Stepwise editing of a nanobody against an Imm31 family immunity protein

The target is an Imm31 family immunity protein from Pseudomonadota.

Target sequence: MEYFERVKILSKDPNLSELDSREGVVIGFSETSASIWCAIYVDGKTWMIQENDLVRLGDKVDPQTIYPPSTA

Starting nanobody binder, numbered sequentially along the chain: QVQLVESGGGLVQPGGSLRLSCAASGFTFSSYYMYWVRQAPGKGPEWLSHMDRSGRTAKYTDSVKGRFTISRDNAKNTLYLQMNSLKPDDTAVYYCVAGPELKYSELYWGQGTQVTVSS

Computed backbone of the complex, before any changes:
């Protein structure tokens, strides 16, 4: 997984049901001894999703199109 | 409601230091992993550092290792970033980010504080 890669969320976890099959962009990582977690940018929000629940789509976005979420 | 409010940004000369603070409310701060993220003009977000719930483990991206120090005070619900040896390339908006321990969750972002490093 690389920064600014497009990914598809593919998981049967009930906590991800609203995000399943949606596409997002990798904008961060959090690594443990057991797993790699990715910060995924989806429609202006950011979600922490385990790498194993992501499918690489094979392209990247322009980093300048990614903005931190607004609170409004 | 979750709130994260960054402060301590400003204009500083190359080689200078700044200490950023992030005041947290609306959640159990001591149960959350905390992150610092910056975004420079014309660039995507850069994930600089994170710290576990207790403050025992800190991780850094290579560009800031040895210059920046993340810390937290769980009694004060506050996250800090000590930035030393600042360079013009450190110019960015700096964001405090919070997530519950590593699990599927939405991450919460502060409004950001501007840091400008210029002579």
């Amino acid at each position: 997984m690389e920064y600014f890669e497009r990914v598809k969320i593919l998981s049967k976890d009930p906590n991800l049901s609203e995000l399943d099959s949606r596409e997002g962009v990798v904008i961060g990582f959090s690594e443990t001894s057991a797993s790699i977690w990715c910060a995924i940018y989806v429609d202006g929000k950011t979600w922490m999703i385990q790498e194993n629940d992501l499918v690489r789509l094979g392209d990247k976005v322009d980093p300048q199109t990614i903005y931190p979420p607004s609170t409004a | 409601q979750v709130q994260l409010v960054e402060s301590g940004g400003g204009l500083v000369q190359p080689g200078g230091s700044l200490r950023l603070s992030c005041a947290a409310s609306g959640f159990t701060f001591s149960s959350y992993y905390m992150y610092w993220v910056r975004q420079a003009p014309g660039k995507g977000p850069e994930w600089l550092s994170h710290m576990d719930r207790s403050g025992r483990t800190a991780k850094y991206t290579d560009s800031v290792k040895g210059r920046f120090t993340i810390s937290r005070d769980n009694a004060k619900n506050t996250l800090y970033l000590q930035m030393n040896s600042l360079k013009p390339d450190d110019t960015a908006v700096y964001y405090c980010v919070a997530g519950p321990e590593l699990k599927y969750s939405e991450l919460y972002w502060g409004q950001g504080t501007q840091v400008t490093v210029s002579s």

Every structure and every effect on binding described here comes from computation, not from experiment.

The first step is p.Tyr104Asp, in the binder's CDR3. The variant is predicted to bind the target better and becomes the baseline. Tyr104 lies against target Asp13, Leu16, Trp37 and Ile49 and hydrogen bonds to Gln50 and Asp53. Asp104 touches Leu16 and Ile49 and bonds to the Gln50 backbone, but brings its negative charge close to Asp53. These contacts do not explain the gain, although new packing elsewhere, of binder Tyr35 on target Ser30 and binder Leu107 on target Trp47, may contribute.

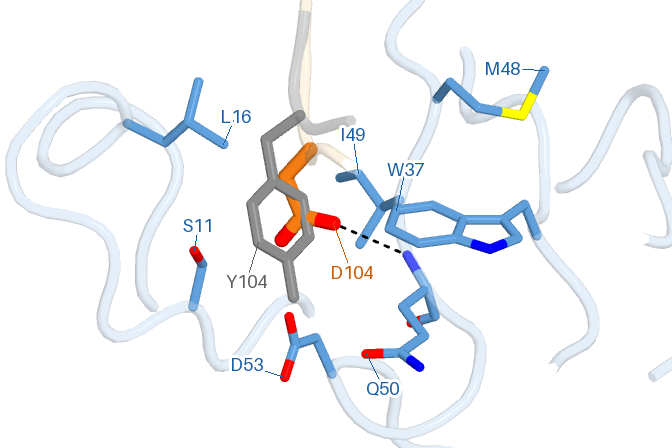
The p.Tyr104Asp edit near target Leu16, Ile49, Gln50 and Asp53, with the old side chain gray, the new one orange and target residues blue. These views use one predicted model apiece and draw its polar contacts as dashes; a bond that most other predictions lack is treated as absent in the text.

The next step combines p.Lys103Tyr and p.Asp104His. The pair is essentially neutral for predicted affinity, and the baseline stands. Tyr103, like the lysine, only grazes the target. His104 removes the like-charge pairing, hydrogen bonds to target Asp13, Asn15 and Asp53, and adds packing on Trp37. The richer network brings no net benefit, and the effects of the two edits cannot be separated.

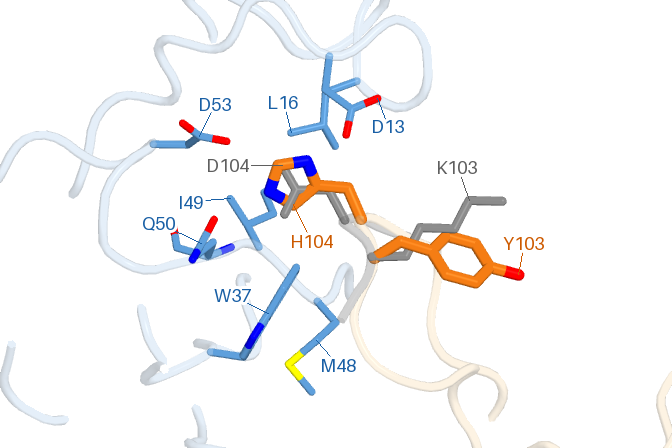
The p.Lys103Tyr and p.Asp104His edits near target Asp13, Trp37 and Asp53.

With p.Tyr35Asn in CDR1 and p.Leu107Phe in CDR3, predicted binding falls far behind the baseline. The variant cannot be placed reliably on the target. In the baseline, Tyr35 hydrogen bonds to target Ser30 and rests on Met48, while Leu107 contacts Ala39, Thr46, Trp47 and Met48. A shorter polar residue at 35 and a rigid ring at 107 could each disturb the fit around Met48.

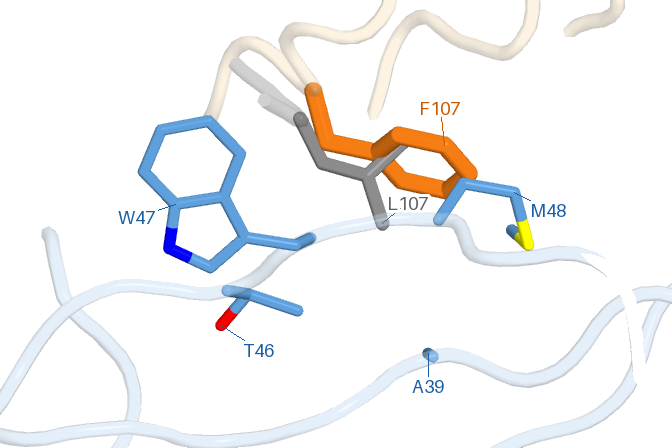
The p.Leu107Phe edit, overlaid on the baseline pose, with target Ala39, Thr46, Trp47 and Met48.

The p.Leu102Ile variant is expected to bind worse and is dropped. Both isomers make only marginal contact with target Trp37, but binder Asp104 loses its hydrogen bond to the target Gln50 backbone. Branching closer to the main chain may shift CDR3 in this sequence context.

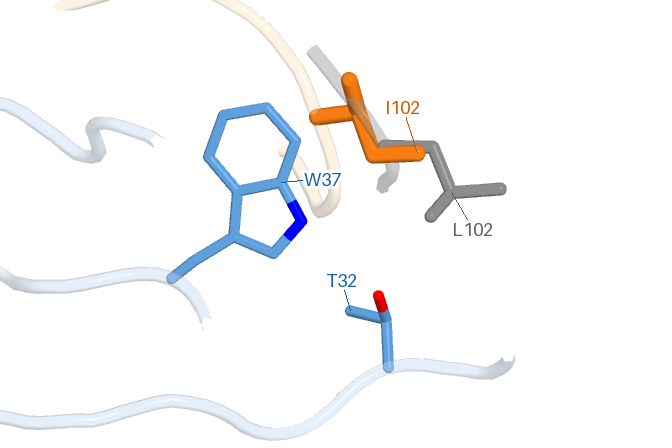
The p.Leu102Ile edit beside target Thr32 and Trp37.

Together, p.Tyr35Trp and p.Glu106Trp sharply reduce predicted affinity. No dependable model of the complex emerges. Tryptophan at 35 lacks the tyrosine hydroxyl available to target Ser30, and at 106 it replaces a flexible acid lying against target Trp47 with a bulky ring. Either change could be responsible.

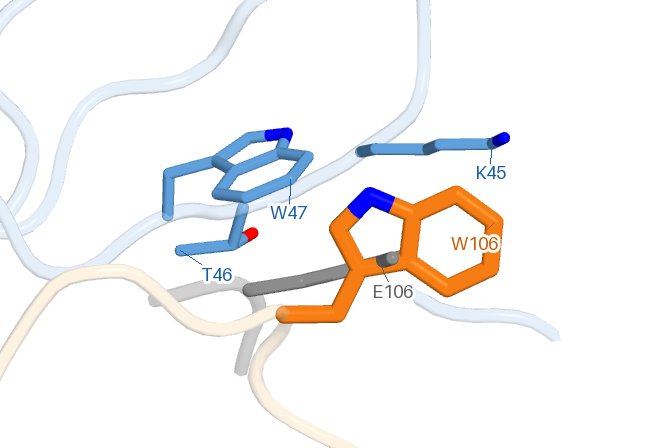
The p.Glu106Trp edit near target Lys45, Thr46 and Trp47.

Modelled binding with p.Lys103His, p.Glu106Leu and p.Leu107Asn trails the baseline by a wide margin. The binding arrangement becomes uncertain. Lys103 has little target contact to lose, but the other edits remove the acid at 106 and put a polar amide where leucine meets target Ala39 and Met48. Lost hydrophobic packing is one plausible cause.

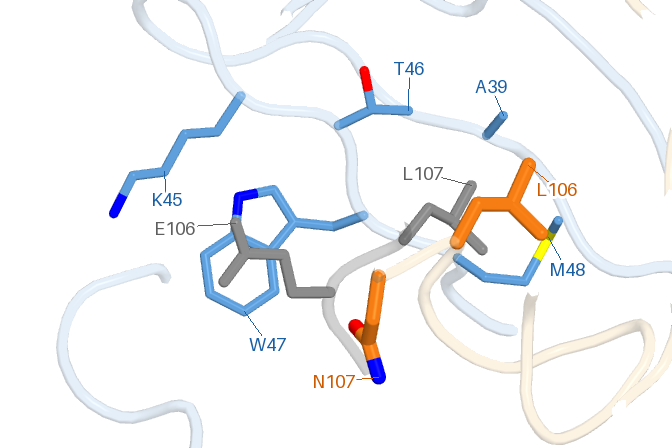
The p.Glu106Leu and p.Leu107Asn edits, overlaid on the baseline pose, with target Ala39, Lys45, Trp47 and Met48.

The p.Asp104Gly variant shows neither gain nor loss in predicted binding, so Asp104 stays. Glycine gives up the contacts with target Leu16, Ile49 and Gln50, but removes the charge near Asp53 and forms a main-chain hydrogen bond with Met48. Binder Lys103 now packs on target Leu16 and makes a salt bridge with Asp13. The loop appears able to compensate for the missing side chain.

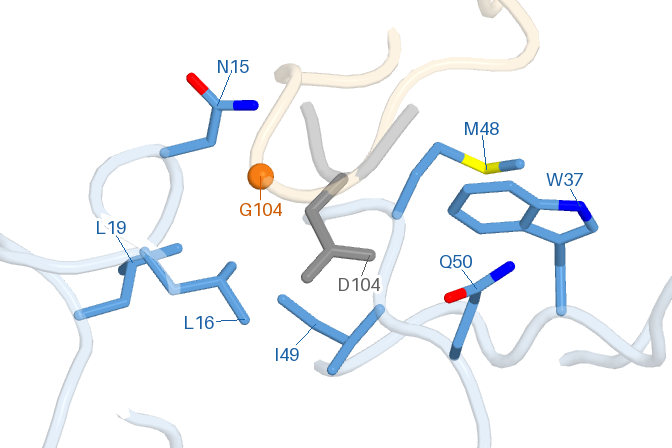
The p.Asp104Gly edit near target Leu16, Met48, Ile49 and Gln50.

The combination of p.Tyr33Phe, p.Tyr35Thr and p.Glu106Ile greatly lowers computed affinity. It yields no trustworthy complex. Phenylalanine retains the CDR1 ring that lies on target Thr32, whereas threonine is probably too short to span target Ser30 and Met48 as Tyr35 does. Glu106 is replaced as well, so the loss cannot be assigned to CDR1.

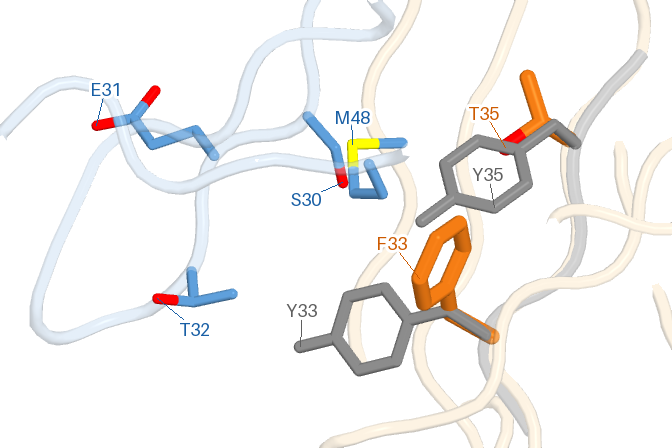
The p.Tyr33Phe and p.Tyr35Thr edits, overlaid on the baseline pose, with target Ser30, Thr32 and Met48.

For p.Leu102Asn, p.Ser105Trp and p.Glu106Met, predicted binding lies well below the baseline. The model gives no reliable placement. Leu102 only brushes target Trp37, but Ser105 pairs its main chain with that of target Met48, and a large indole might crowd this pairing. Methionine roughly preserves the length of Glu106 without its charge. None of these effects is isolated.

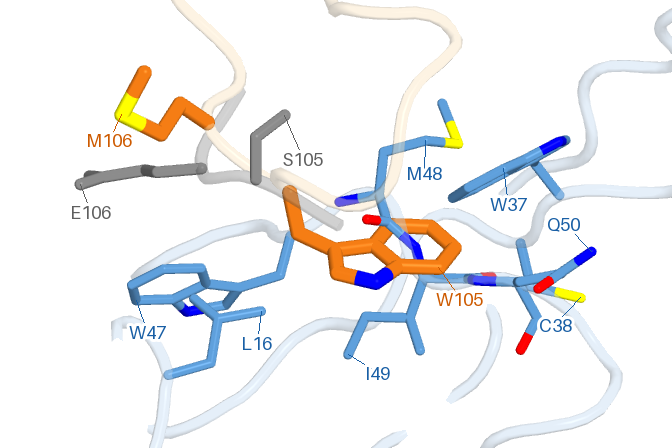
The p.Ser105Trp and p.Glu106Met edits, overlaid on the baseline pose, with target Trp37, Trp47 and Met48.

The variant carrying p.Asp104Leu, p.Ser105Trp and p.Glu106Asp is predicted to bind much worse and is discarded. Its position on the target is unresolved. Leucine could suit target Leu16 and Ile49 but offers no side-chain hydrogen bonds to their polar neighbors. Added bulk at 105 and a shorter acid at 106 are also possible causes.

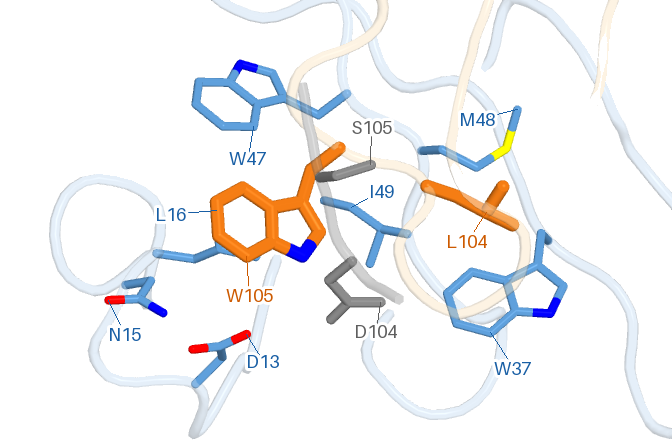
The p.Asp104Leu and p.Ser105Trp edits, overlaid on the baseline pose, with target Asp13, Leu16, Met48 and Ile49.

The p.Asp104Arg substitution causes a large drop in predicted affinity. A positive charge might seem suited to target Asp13 and Asp53, yet no convincing complex forms in the model. Tyrosine and histidine both fit here, so size alone is an unlikely explanation. The long, charged side chain may be hard to accommodate beside target Leu16 and Ile49.

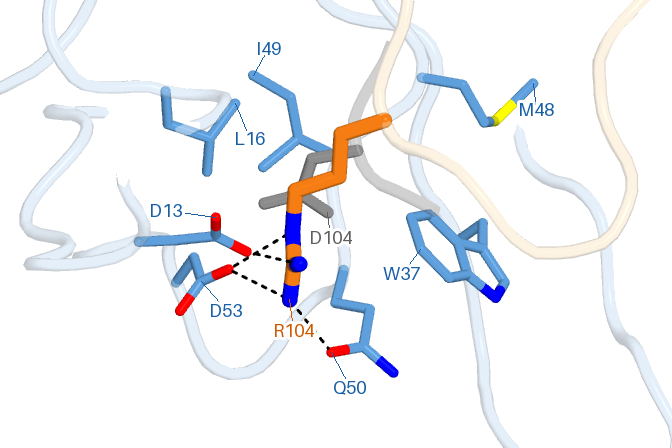
The p.Asp104Arg edit near target Asp13, Leu16, Ile49 and Asp53.

Computed binding by the p.Glu106Asp variant falls far short of the baseline. Removing one methylene, with the charge unchanged, is enough to leave the complex undefined. Glutamate's reach probably matters, since it lies along target Trp47 and, in the starting design, also touches Lys45. This sensitivity could account for the losses in the earlier combinations that alter Glu106, which therefore say little about their other edits.

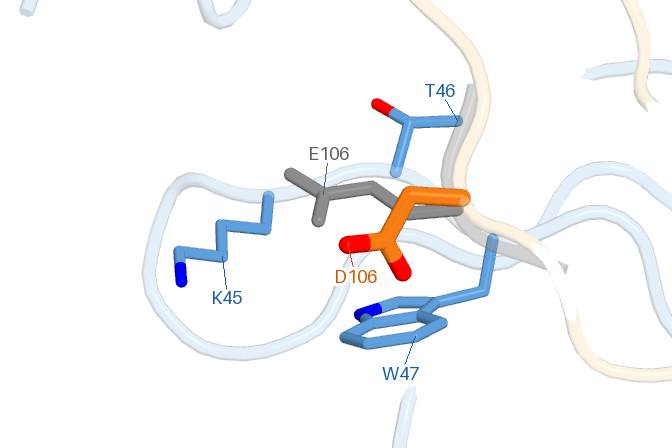
The p.Glu106Asp edit, overlaid on the baseline pose, with target Lys45, Thr46 and Trp47.

The variant with p.Leu102Ile, p.Lys103Met and p.Asp104Asn is predicted to bind better, and all three edits enter the baseline. Ile102 and Met103 touch the target only lightly. Asn104 keeps the contacts with target Leu16, Ile49 and Gln50, adds hydrogen bonds to Asp13 and Asp53, and bonds through its backbone to Asn15. A neutral amide can donate to carboxylates that aspartate would repel, which makes it a plausible contributor. It is not tested alone, however, and Ile102, unfavorable by itself, may behave differently here.

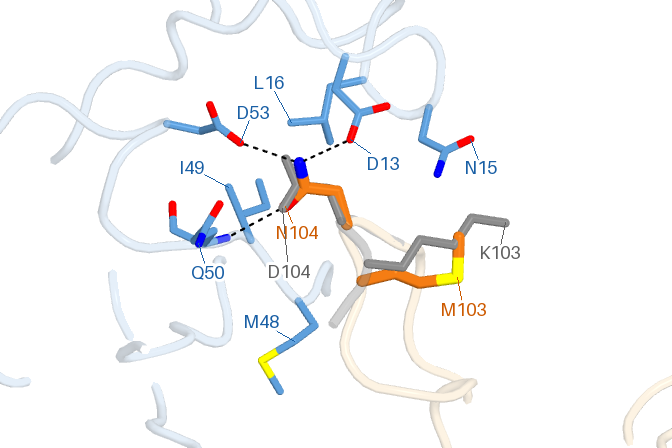
The p.Lys103Met and p.Asp104Asn edits near target Asp13, Asn15, Gln50 and Asp53.

The p.His50Glu substitution in CDR2 enhances predicted affinity and is carried forward. Histidine simply rests against target Ser30, whereas glutamate keeps that contact and adds a hydrogen bond. Binder Tyr35 also regains a bond to Ser30 that is absent from the preceding baseline. The gain probably reflects better polar pairing around this serine, for whose hydroxyl a carboxylate is a good acceptor.

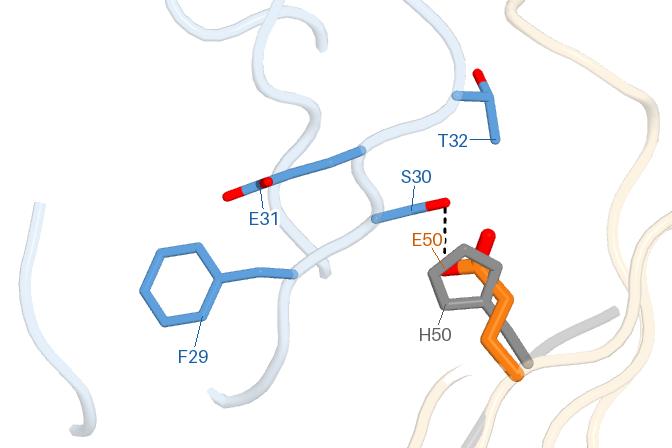
The p.His50Glu edit beside target Phe29, Ser30 and Glu31.

With p.Asn104Ser and p.Ser105Arg, predicted binding trails the baseline, and neither edit is kept. Ser104 still bonds to target Asp13 and Asn15 but loses Asp53, Gln50 and Ile49. Arg105 preserves the main-chain pairing with target Met48 and adds nothing. Binder Glu106 gains contact with target Lys45, while binder Trp109 loses its hydrogen bond to Thr46. The thinner polar network may explain the decline, though either edit could drive it.

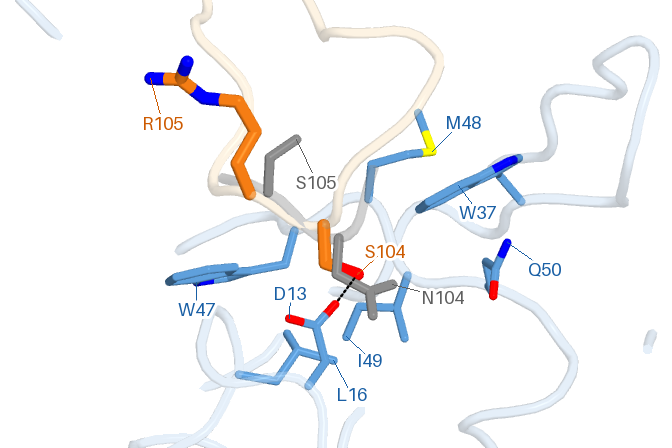
The p.Asn104Ser and p.Ser105Arg edits near target Asp13, Leu16, Met48 and Gln50.

The p.Leu107Tyr variant is expected to bind far worse and is rejected. Tyrosine keeps the main-chain bond to target Thr46 and the packing on Thr46, Trp47 and Met48, and also reaches Ala39. However, binder Tyr35 loses its packing on target Ser30 and Met48, and binder Trp47 loses target Tyr3. New contacts from binder Trp47, Met103 and Asn104 evidently do not compensate. The larger ring seems to displace neighboring parts of the interface.

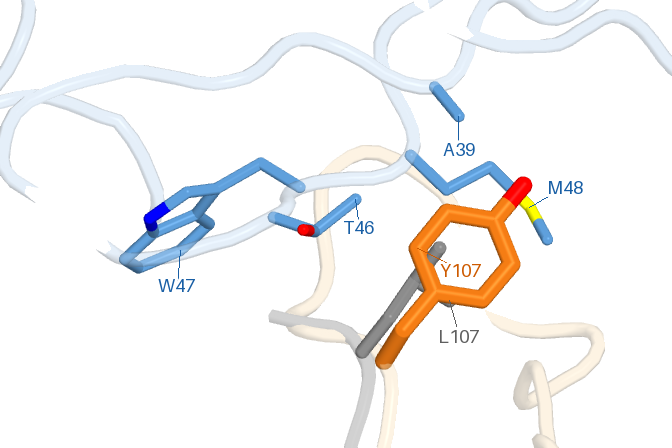
The p.Leu107Tyr edit among target Ala39, Thr46, Trp47 and Met48.

The CDR3 pair p.Glu101Gly and p.Ile102Trp raises predicted affinity and joins the baseline. Glu101 has no persistent target contact, whereas Gly101 hydrogen bonds through its backbone to target Thr32. Ile102 lies against target Thr32 and Trp37 in the preceding baseline, but Trp102 only skims Trp37, so added packing is an unlikely explanation. Glycine may let the main chain approach Thr32, although the edits are not tested separately.

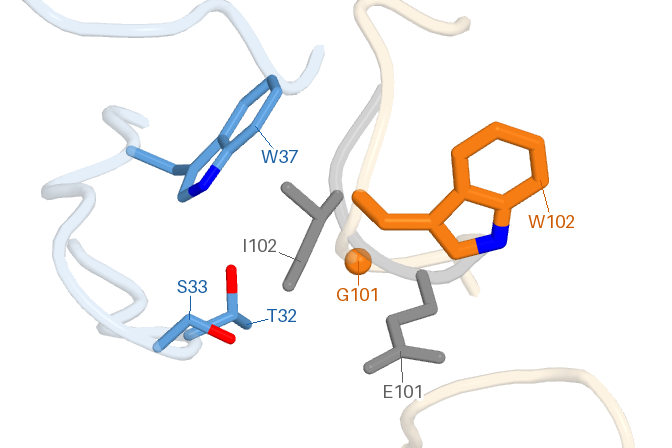
The p.Glu101Gly and p.Ile102Trp edits near target Thr32, Ser33 and Trp37.

This variant is the best design overall, with a confidently modelled interface and predicted binding far better than at the start. Its net edits are p.His50Glu, p.Glu101Gly, p.Leu102Trp, p.Lys103Met and p.Tyr104Asn.

Final sequence: QVQLVESGGGLVQPGGSLRLSCAASGFTFSSYYMYWVRQAPGKGPEWLSEMDRSGRTAKYTDSVKGRFTISRDNAKNTLYLQMNSLKPDDTAVYYCVAGPGWMNSELYWGQGTQVTVSS

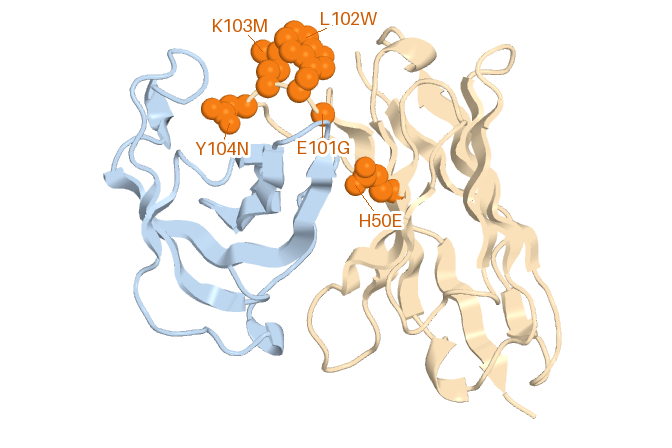
The whole final complex, with the target pale blue, the binder pale orange and side chains that differ from the start as orange spheres.

For this target, the predictions favor a CDR3 that pairs its main chain with the Thr46 to Met48 strand through binder Ser105 and Leu107. Position 106 prefers a full-length glutamate against target Trp47, and position 107 a medium aliphatic side chain. At 104, the best design uses a compact neutral amide that bonds to target Asp13 and Asp53 while touching Leu16 and Ile49. Target Ser30 is served by hydrogen bonds from binder Tyr35 and Glu50, and target Thr32 by the Gly101 backbone and Tyr33 packing. Positions 102 and 103 make little direct contact and accept several side chains, depending on context.

Unedited residues complete the modelled interface. Binder Lys59 forms a salt bridge with target Glu31, and framework Trp47 covers target Tyr3, Ile27, Gly28 and Ala39. Binder Gln39, Gly42, Pro45, Tyr95 and Trp109 engage the target between Gln64 and Pro69, with Trp109 also bonding to Thr46.

The predictions most clearly disfavor arginine at 104, aspartate at 106 and tyrosine at 107. Every variant that replaces Tyr35 or enlarges Ser105 also loses predicted affinity, though always alongside other edits. Extra contacts at one position are no sure guide, and the models favor edits that improve polar pairing while preserving the packing around target Met48.